Side-chain swaps in a minibinder against a bacterial HTH hxlR-type domain-containing protein

The target was a bacterial HTH hxlR-type domain-containing protein.

Target sequence: MSHIRLCPAIAFNQILGGRYKLHILCVLFDGPHRYGQIGRSLLHGGLGGPITPRILSRELRQLEERRLVDRKAYPVVPRKVEYSLTGRGRALVPILAEIIRWGASGAHEEILGIA

Starting binder sequence: SLRARAFRVADRKAQKVIKNLPKFKTDKEILDAIREALEETVKETGIEVSEKTLNKIMKFIAEDFDAVKDEVNLDDLVLFLVGLGITEILAANQ

All structures and outcomes described here were predicted by computation, and none was measured.

1. The swap Glu63→Trp, in helix 3 of the binder, scored far below the starting sequence. The glutamate had only grazed the target's Arg54, yet with tryptophan the binder could not be placed reliably on the target. So slight a contact did not explain the drop, though the bulky indole or the loss of a negative charge near an arginine may have mattered. The starting sequence remained the parent sequence, the one on which the next swap was made.

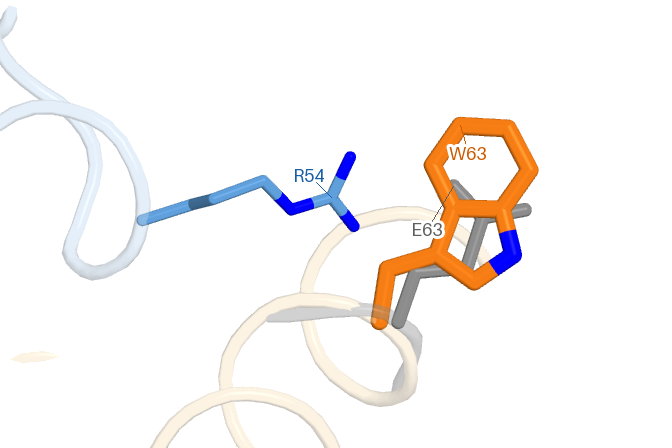
Glu63→Trp laid onto the parent's pose beside target Arg54, with the old side chain in gray, the new one in orange and the target in blue. Dashes in these pictures mark polar contacts in a single prediction; the text counts only contacts that most of the models share.

2. Phe80→Ser, in helix 4, gave a design that scored below the parent sequence. The phenyl ring had rested against a largely nonpolar patch of the target formed by Tyr35, Gly39, Leu43, Ile51, Thr52, Pro53 and Leu56. With serine, the binding arrangement was uncertain. A small hydroxyl side chain probably offered too little hydrophobic surface for this patch, and phenylalanine stayed.

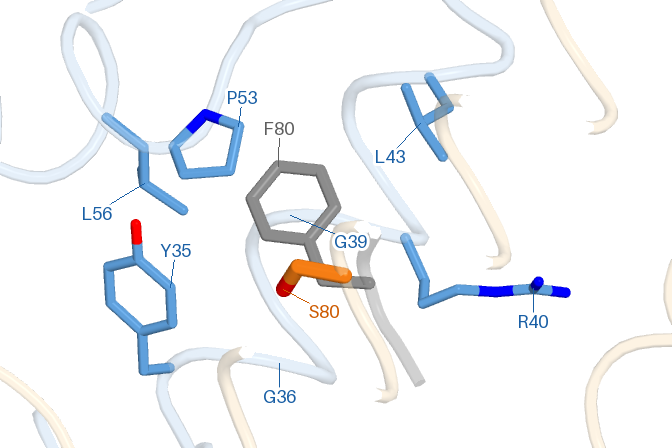
Phe80→Ser with target Tyr35, Gly36, Gly39, Arg40, Leu43, Pro53 and Leu56.

3. With Asp64→Glu in helix 3, the design scored far above the parent sequence. Aspartate had touched the target's Pro53 and formed a salt bridge with Arg54. Glutamate preserved these contacts, packed against Thr52 and Arg54 as well, and made a hydrogen bond to the Arg54 backbone. The extra methylene apparently gave the same charge a more suitable reach. A backbone hydrogen bond from binder Glu71 to target Arg71 was lost. This design became the parent sequence.

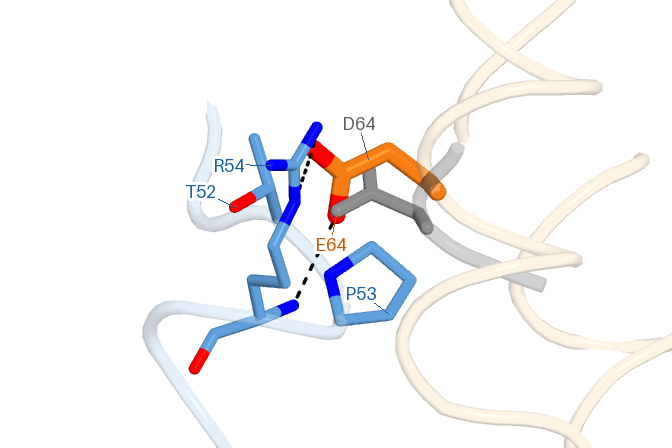
Asp64→Glu beside target Thr52, Pro53 and Arg54.

4. Glu64→His, at the same position, scored far below the new parent sequence. Histidine still lay against the target's Thr52 and Pro53 but made none of the glutamate's contacts with Arg54. Binder Phe60 also parted from Thr52, and binder Ala67 from Arg54. A mostly neutral imidazole was presumably a poor substitute for a carboxylate facing an arginine. Glu64 was retained.

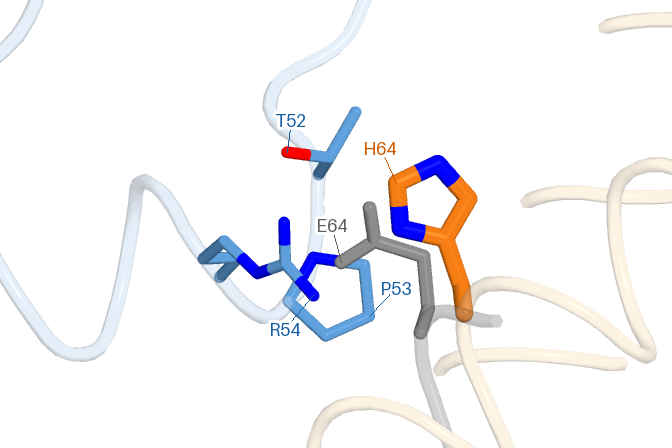
Glu64→His beside target Thr52, Pro53 and Arg54.

5. The design carrying Thr87→Ser, in helix 4, scored about level with the parent sequence. Threonine had leaned on the target's Pro50, whereas serine, which lacks its methyl group, only brushed Pro50 and Leu43. Elsewhere, binder Phe7 gained contact with Leu43. The threonine's packing seemed either minor or easily offset, and the swap was not carried forward.

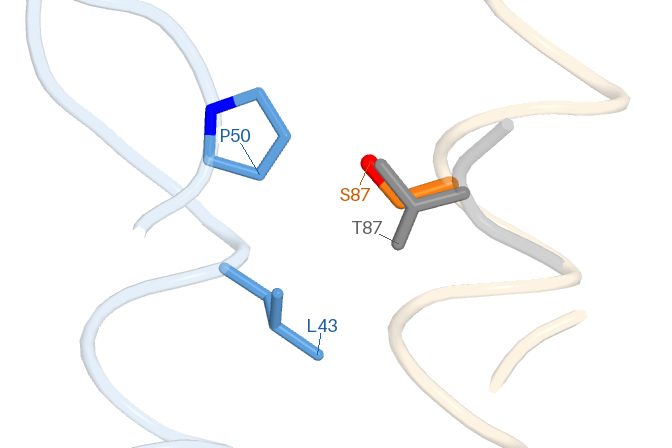
Thr87→Ser near target Leu43 and Pro50.

6. Asp11→Val, in helix 1, scored neither clearly above nor below the parent sequence. The aspartate's salt bridge to target Arg40 disappeared, valine found no lasting partner, and binder Glu64 stopped packing against target Thr52. This ion pair appeared to contribute little, as can happen when water solvates the separate charges nearly as well as they satisfy each other. Asp11 stayed.

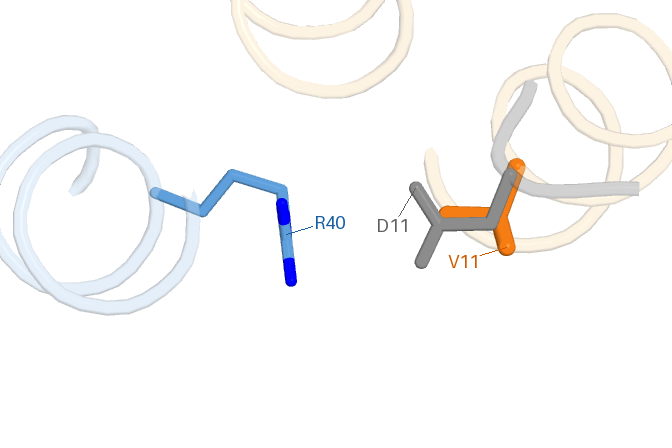
Asp11→Val near target Arg40.

7. In helix 4, Phe80→Val scored above the parent sequence. Valine covered less of the target than the ring had, keeping Tyr35 and Pro53 and adding Gly36, but its neighbors in the binder gained contacts. Asp75 formed a salt bridge with target Arg34, Asp76 made a hydrogen bond to the backbone of target Gly36, and Leu79 settled against that glycine. A compact side chain that, unlike serine, was still hydrophobic may have let the helix sit closer. Val80 joined Glu64 in the parent sequence.

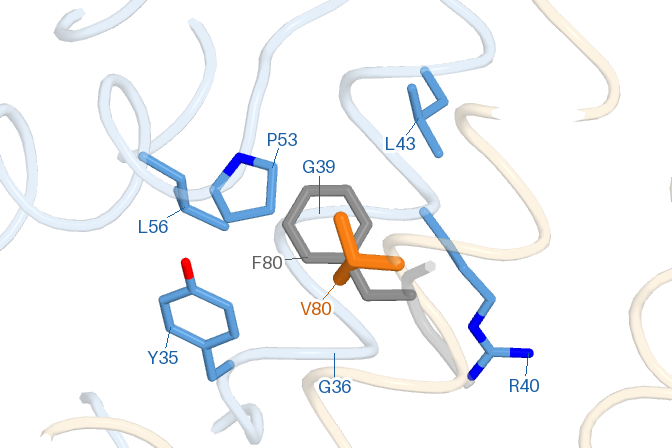
Phe80→Val with target Tyr35, Gly36, Gly39, Arg40, Leu43, Pro53 and Leu56.

8. Val80→Met put the design far below the parent sequence. Methionine reached much of the target surface once covered by phenylalanine, including Gly39, Ile51, Thr52 and Leu56, and binder Asp70 and Glu71 gained backbone hydrogen bonds to target Arg79 and Arg71, respectively. However, target Gly36 lost its hydrogen bond with Asp76 and its packing with binder residues 79 and 80. The longer side chain probably propped the helix away from Gly36, a cost that wider contact did not repay. Valine was kept.

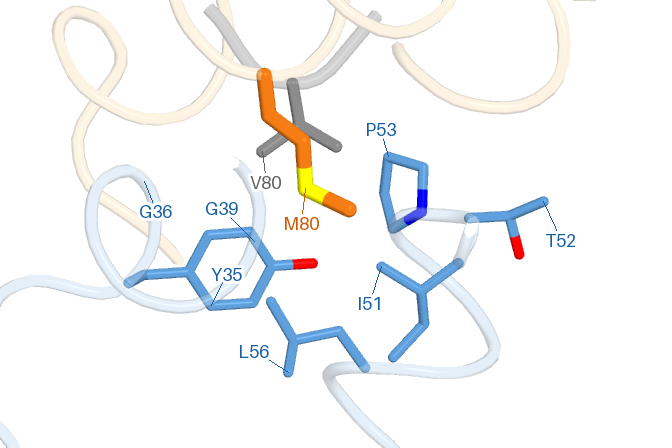
Val80→Met with target Tyr35, Gly36, Gly39, Ile51, Thr52, Pro53 and Leu56.

9. After Phe7→Asp in helix 1, the design scored on a par with the parent sequence. Packing against the target's His44 gave way to a hydrogen bond with the same residue. Binder Arg3 lost its hydrogen bond to the backbone of target Leu43, and binder Asp75 its salt bridge to Arg34. Histidine can partner both aromatic and polar groups, which may explain the tolerance. The parent kept Phe7.

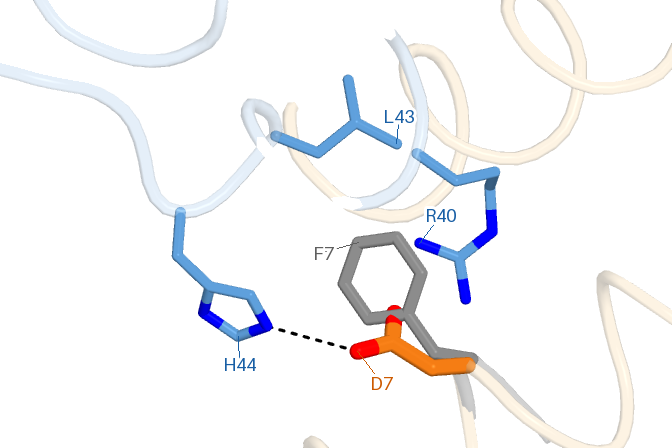
Phe7→Asp near target Arg40, Leu43 and His44.

10. The helix 4 swap Leu79→Gly scored below the parent sequence and was set aside. Leucine had lain against the target's Gly36 and Arg40, while glycine scarcely reached Arg40. The binder also lost the hydrogen bond from Arg3 and the salt bridges from Asp11 and Asp75, although each had been lost before without evident cost. Removing the side chain altogether, along with glycine's tendency to loosen a helix, was the likelier cause.

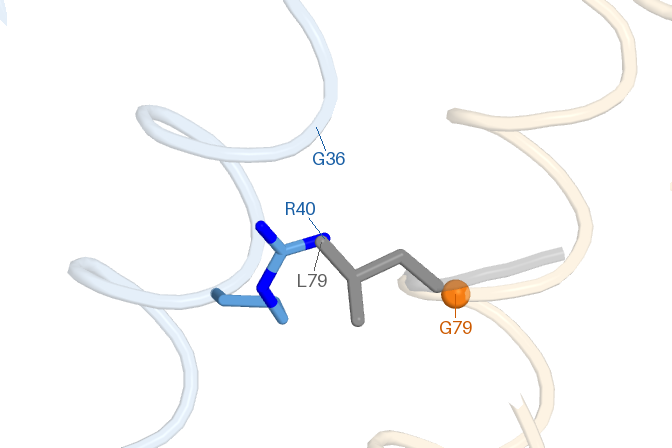
Leu79→Gly beside target Gly36 and Arg40.

11. Asp76→Ile, near the start of helix 4, scored far below the parent sequence. Aspartate had fitted against the target's Arg34, Tyr35 and Gly36, pairing with the arginine's charge and hydrogen bonding to the glycine's backbone. The isoleucine design yielded no dependable model of the complex. A hydrocarbon side chain can supply neither polar interaction, which plausibly accounted for the result. Asp76 remained.

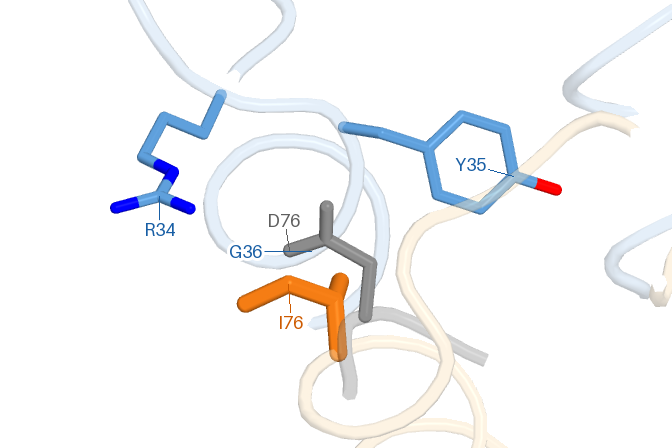
Asp76→Ile beside target Arg34, Tyr35 and Gly36.

12. With Asp76→Ser, the design also scored far below the parent sequence. Serine preserved the hydrogen bond to the target's Gly36 backbone and the contact with Tyr35, but the salt bridge to Arg34 and the packing against Arg34 and Gly36 were gone. Binder Val80 lost touch with Tyr35 too. The hydrogen bond seemed insufficient without the negative charge, and the swap was dropped.

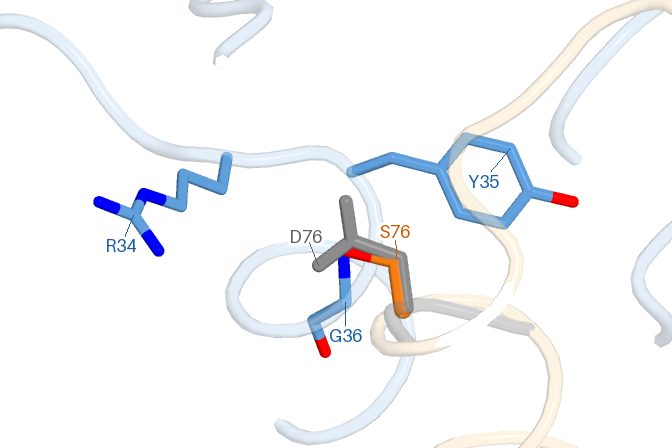
Asp76→Ser beside target Arg34, Tyr35 and Gly36.

13. Arg3→Lys, in helix 1, scored much the same as the parent sequence. Arginine had donated a hydrogen bond to the backbone of target Leu43, whereas lysine only skimmed His44. Target Arg40 now packed with binder Asp11 instead of Leu79. As in design 9, the bond to Leu43 appeared dispensable. The parent sequence went unchanged.

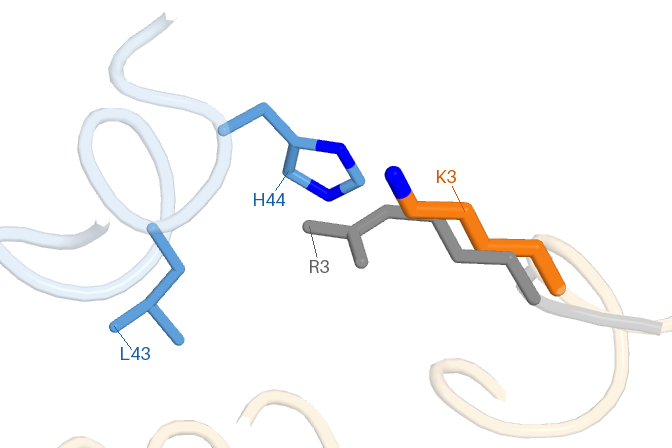
Arg3→Lys near target Leu43 and His44.

14. In the loop between helices 3 and 4, Asn73→Pro scored above the parent sequence. Asparagine had hydrogen bonded to the backbone of target Arg79. Proline instead packed against Arg79 and against Val81 on the adjoining target strand, and binder Phe7 gained contact with target Leu43. Its nonpolar ring may have suited the valine and the arginine's aliphatic stem while also stiffening the binder's loop. Pro73 was carried forward with Glu64 and Val80.

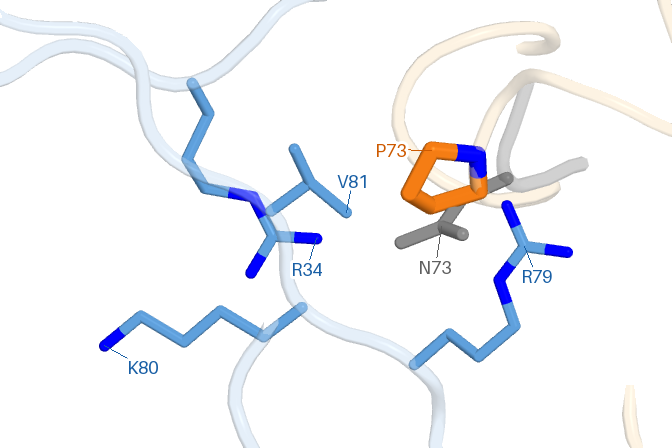
Asn73→Pro with target Arg34, Arg79, Lys80 and Val81.

15. The design with Val68→Ser, in helix 3, scored roughly level with the parent sequence. Valine had rested on the target's Pro53, while serine made only glancing contact with Pro53 and Arg54. A backbone hydrogen bond from binder Glu63 to Arg54 also lapsed. Binder Leu77, Val80 and Leu81 may have covered the proline well enough without help from this position. Val68 was left in place.

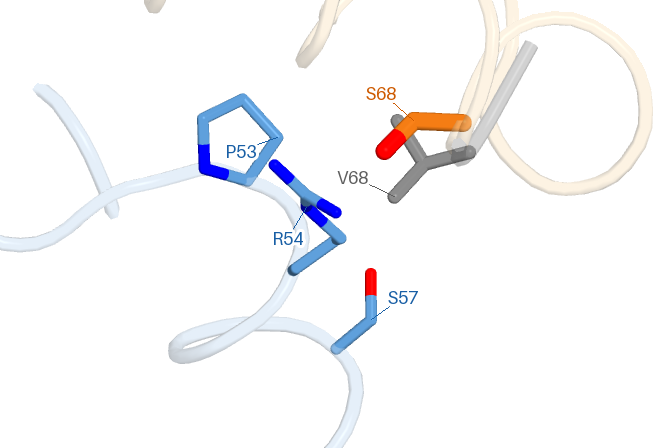
Val68→Ser near target Pro53, Arg54 and Ser57.

16. Leu79→Asp, in helix 4, scored about even with the parent sequence. Leucine's contact with target Gly36 was exchanged for packing and a salt bridge with Arg40. Binder Phe7 lost its contact with Leu43, and Glu63 its backbone hydrogen bond to Arg54. Unlike glycine, aspartate offered a new interaction in place of the old, and the gains and losses seemingly balanced. The swap was not adopted.

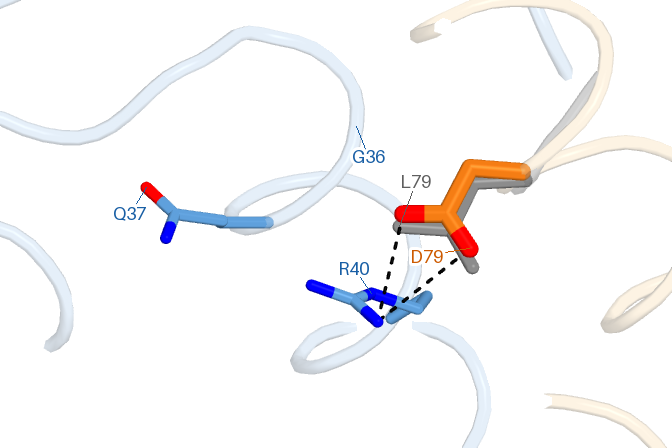
Leu79→Asp beside target Gly36, Gln37 and Arg40.

17. Leu77→Tyr, also in helix 4, scored far below the parent sequence. Both side chains packed against the target's Pro53, and no change appeared elsewhere, so the contacts left the result unexplained. One possibility was that the larger, more polar phenol fitted badly between the binder's helices and the target. Leucine stayed.

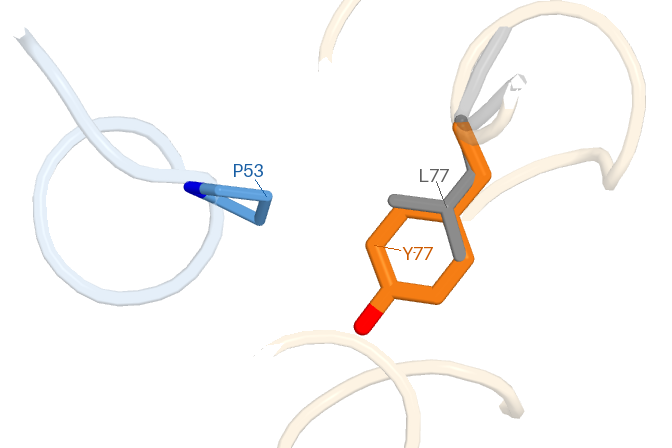
Leu77→Tyr beside target Pro53.

18. The swap Asp76→His left the design far below the parent sequence and was not kept. Histidine reproduced the packing against the target's Arg34, Tyr35 and Gly36 and the hydrogen bond to the Gly36 backbone, but it met Arg34 with a hydrogen bond in place of the salt bridge. Binder Phe7 also lost contact with target Leu43. Together with the isoleucine and serine designs, this suggested that position 76 depended on its negative charge.

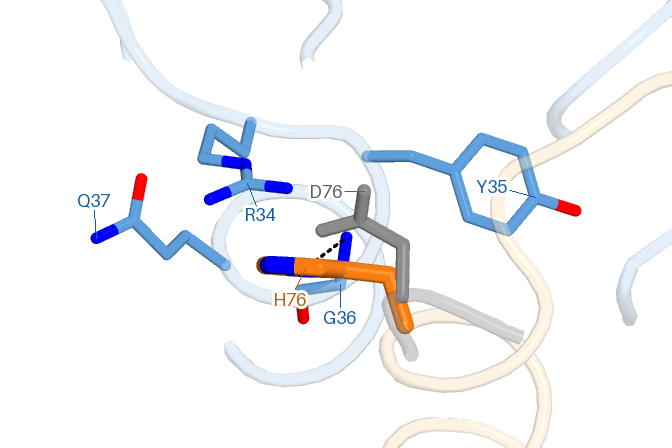
Asp76→His beside target Arg34, Tyr35, Gly36 and Gln37.

The best design overall was design 14, which combined Asp64→Glu, Asn73→Pro and Phe80→Val. It scored far above the starting sequence, and its interface was predicted with confidence.

Final binder sequence: SLRARAFRVADRKAQKVIKNLPKFKTDKEILDAIREALEETVKETGIEVSEKTLNKIMKFIAEEFDAVKDEVPLDDLVLVLVGLGITEILAANQ

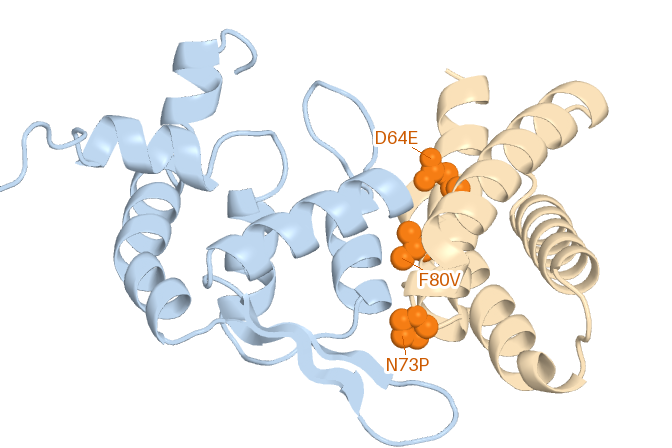
The whole final complex, with the target in pale blue, the binder in pale orange and the side chains of Glu64, Pro73 and Val80 as orange spheres.

The predictions favored a binder that met the target's Arg54 and Arg34 with well-placed carboxylates. At binder position 64, glutamate engaged both the charge and the backbone of Arg54 and was strongly preferred to aspartate or histidine. At position 76, aspartate linked Arg34 with the Gly36 backbone, and no replacement tried came close. Other salt bridges, from binder Asp11 and Asp75, could be lost with little predicted effect.

Around these charges, the predictions favored nonpolar side chains of modest size: valine at binder position 80 against the target's Tyr35, Gly36 and Pro53, leucine at 77 against Pro53, and proline at 73 against Arg79 and Val81. Binder position 79 accepted leucine or aspartate, and positions 3, 7, 11, 68 and 87 each tolerated the swap tried there. For predicted binding, the changes to avoid were removing the charge at 64 or 76, placing tryptophan at 63 or tyrosine at 77, putting glycine at 79, and giving position 80 a polar, long or bulky side chain, even one that touched more of the target.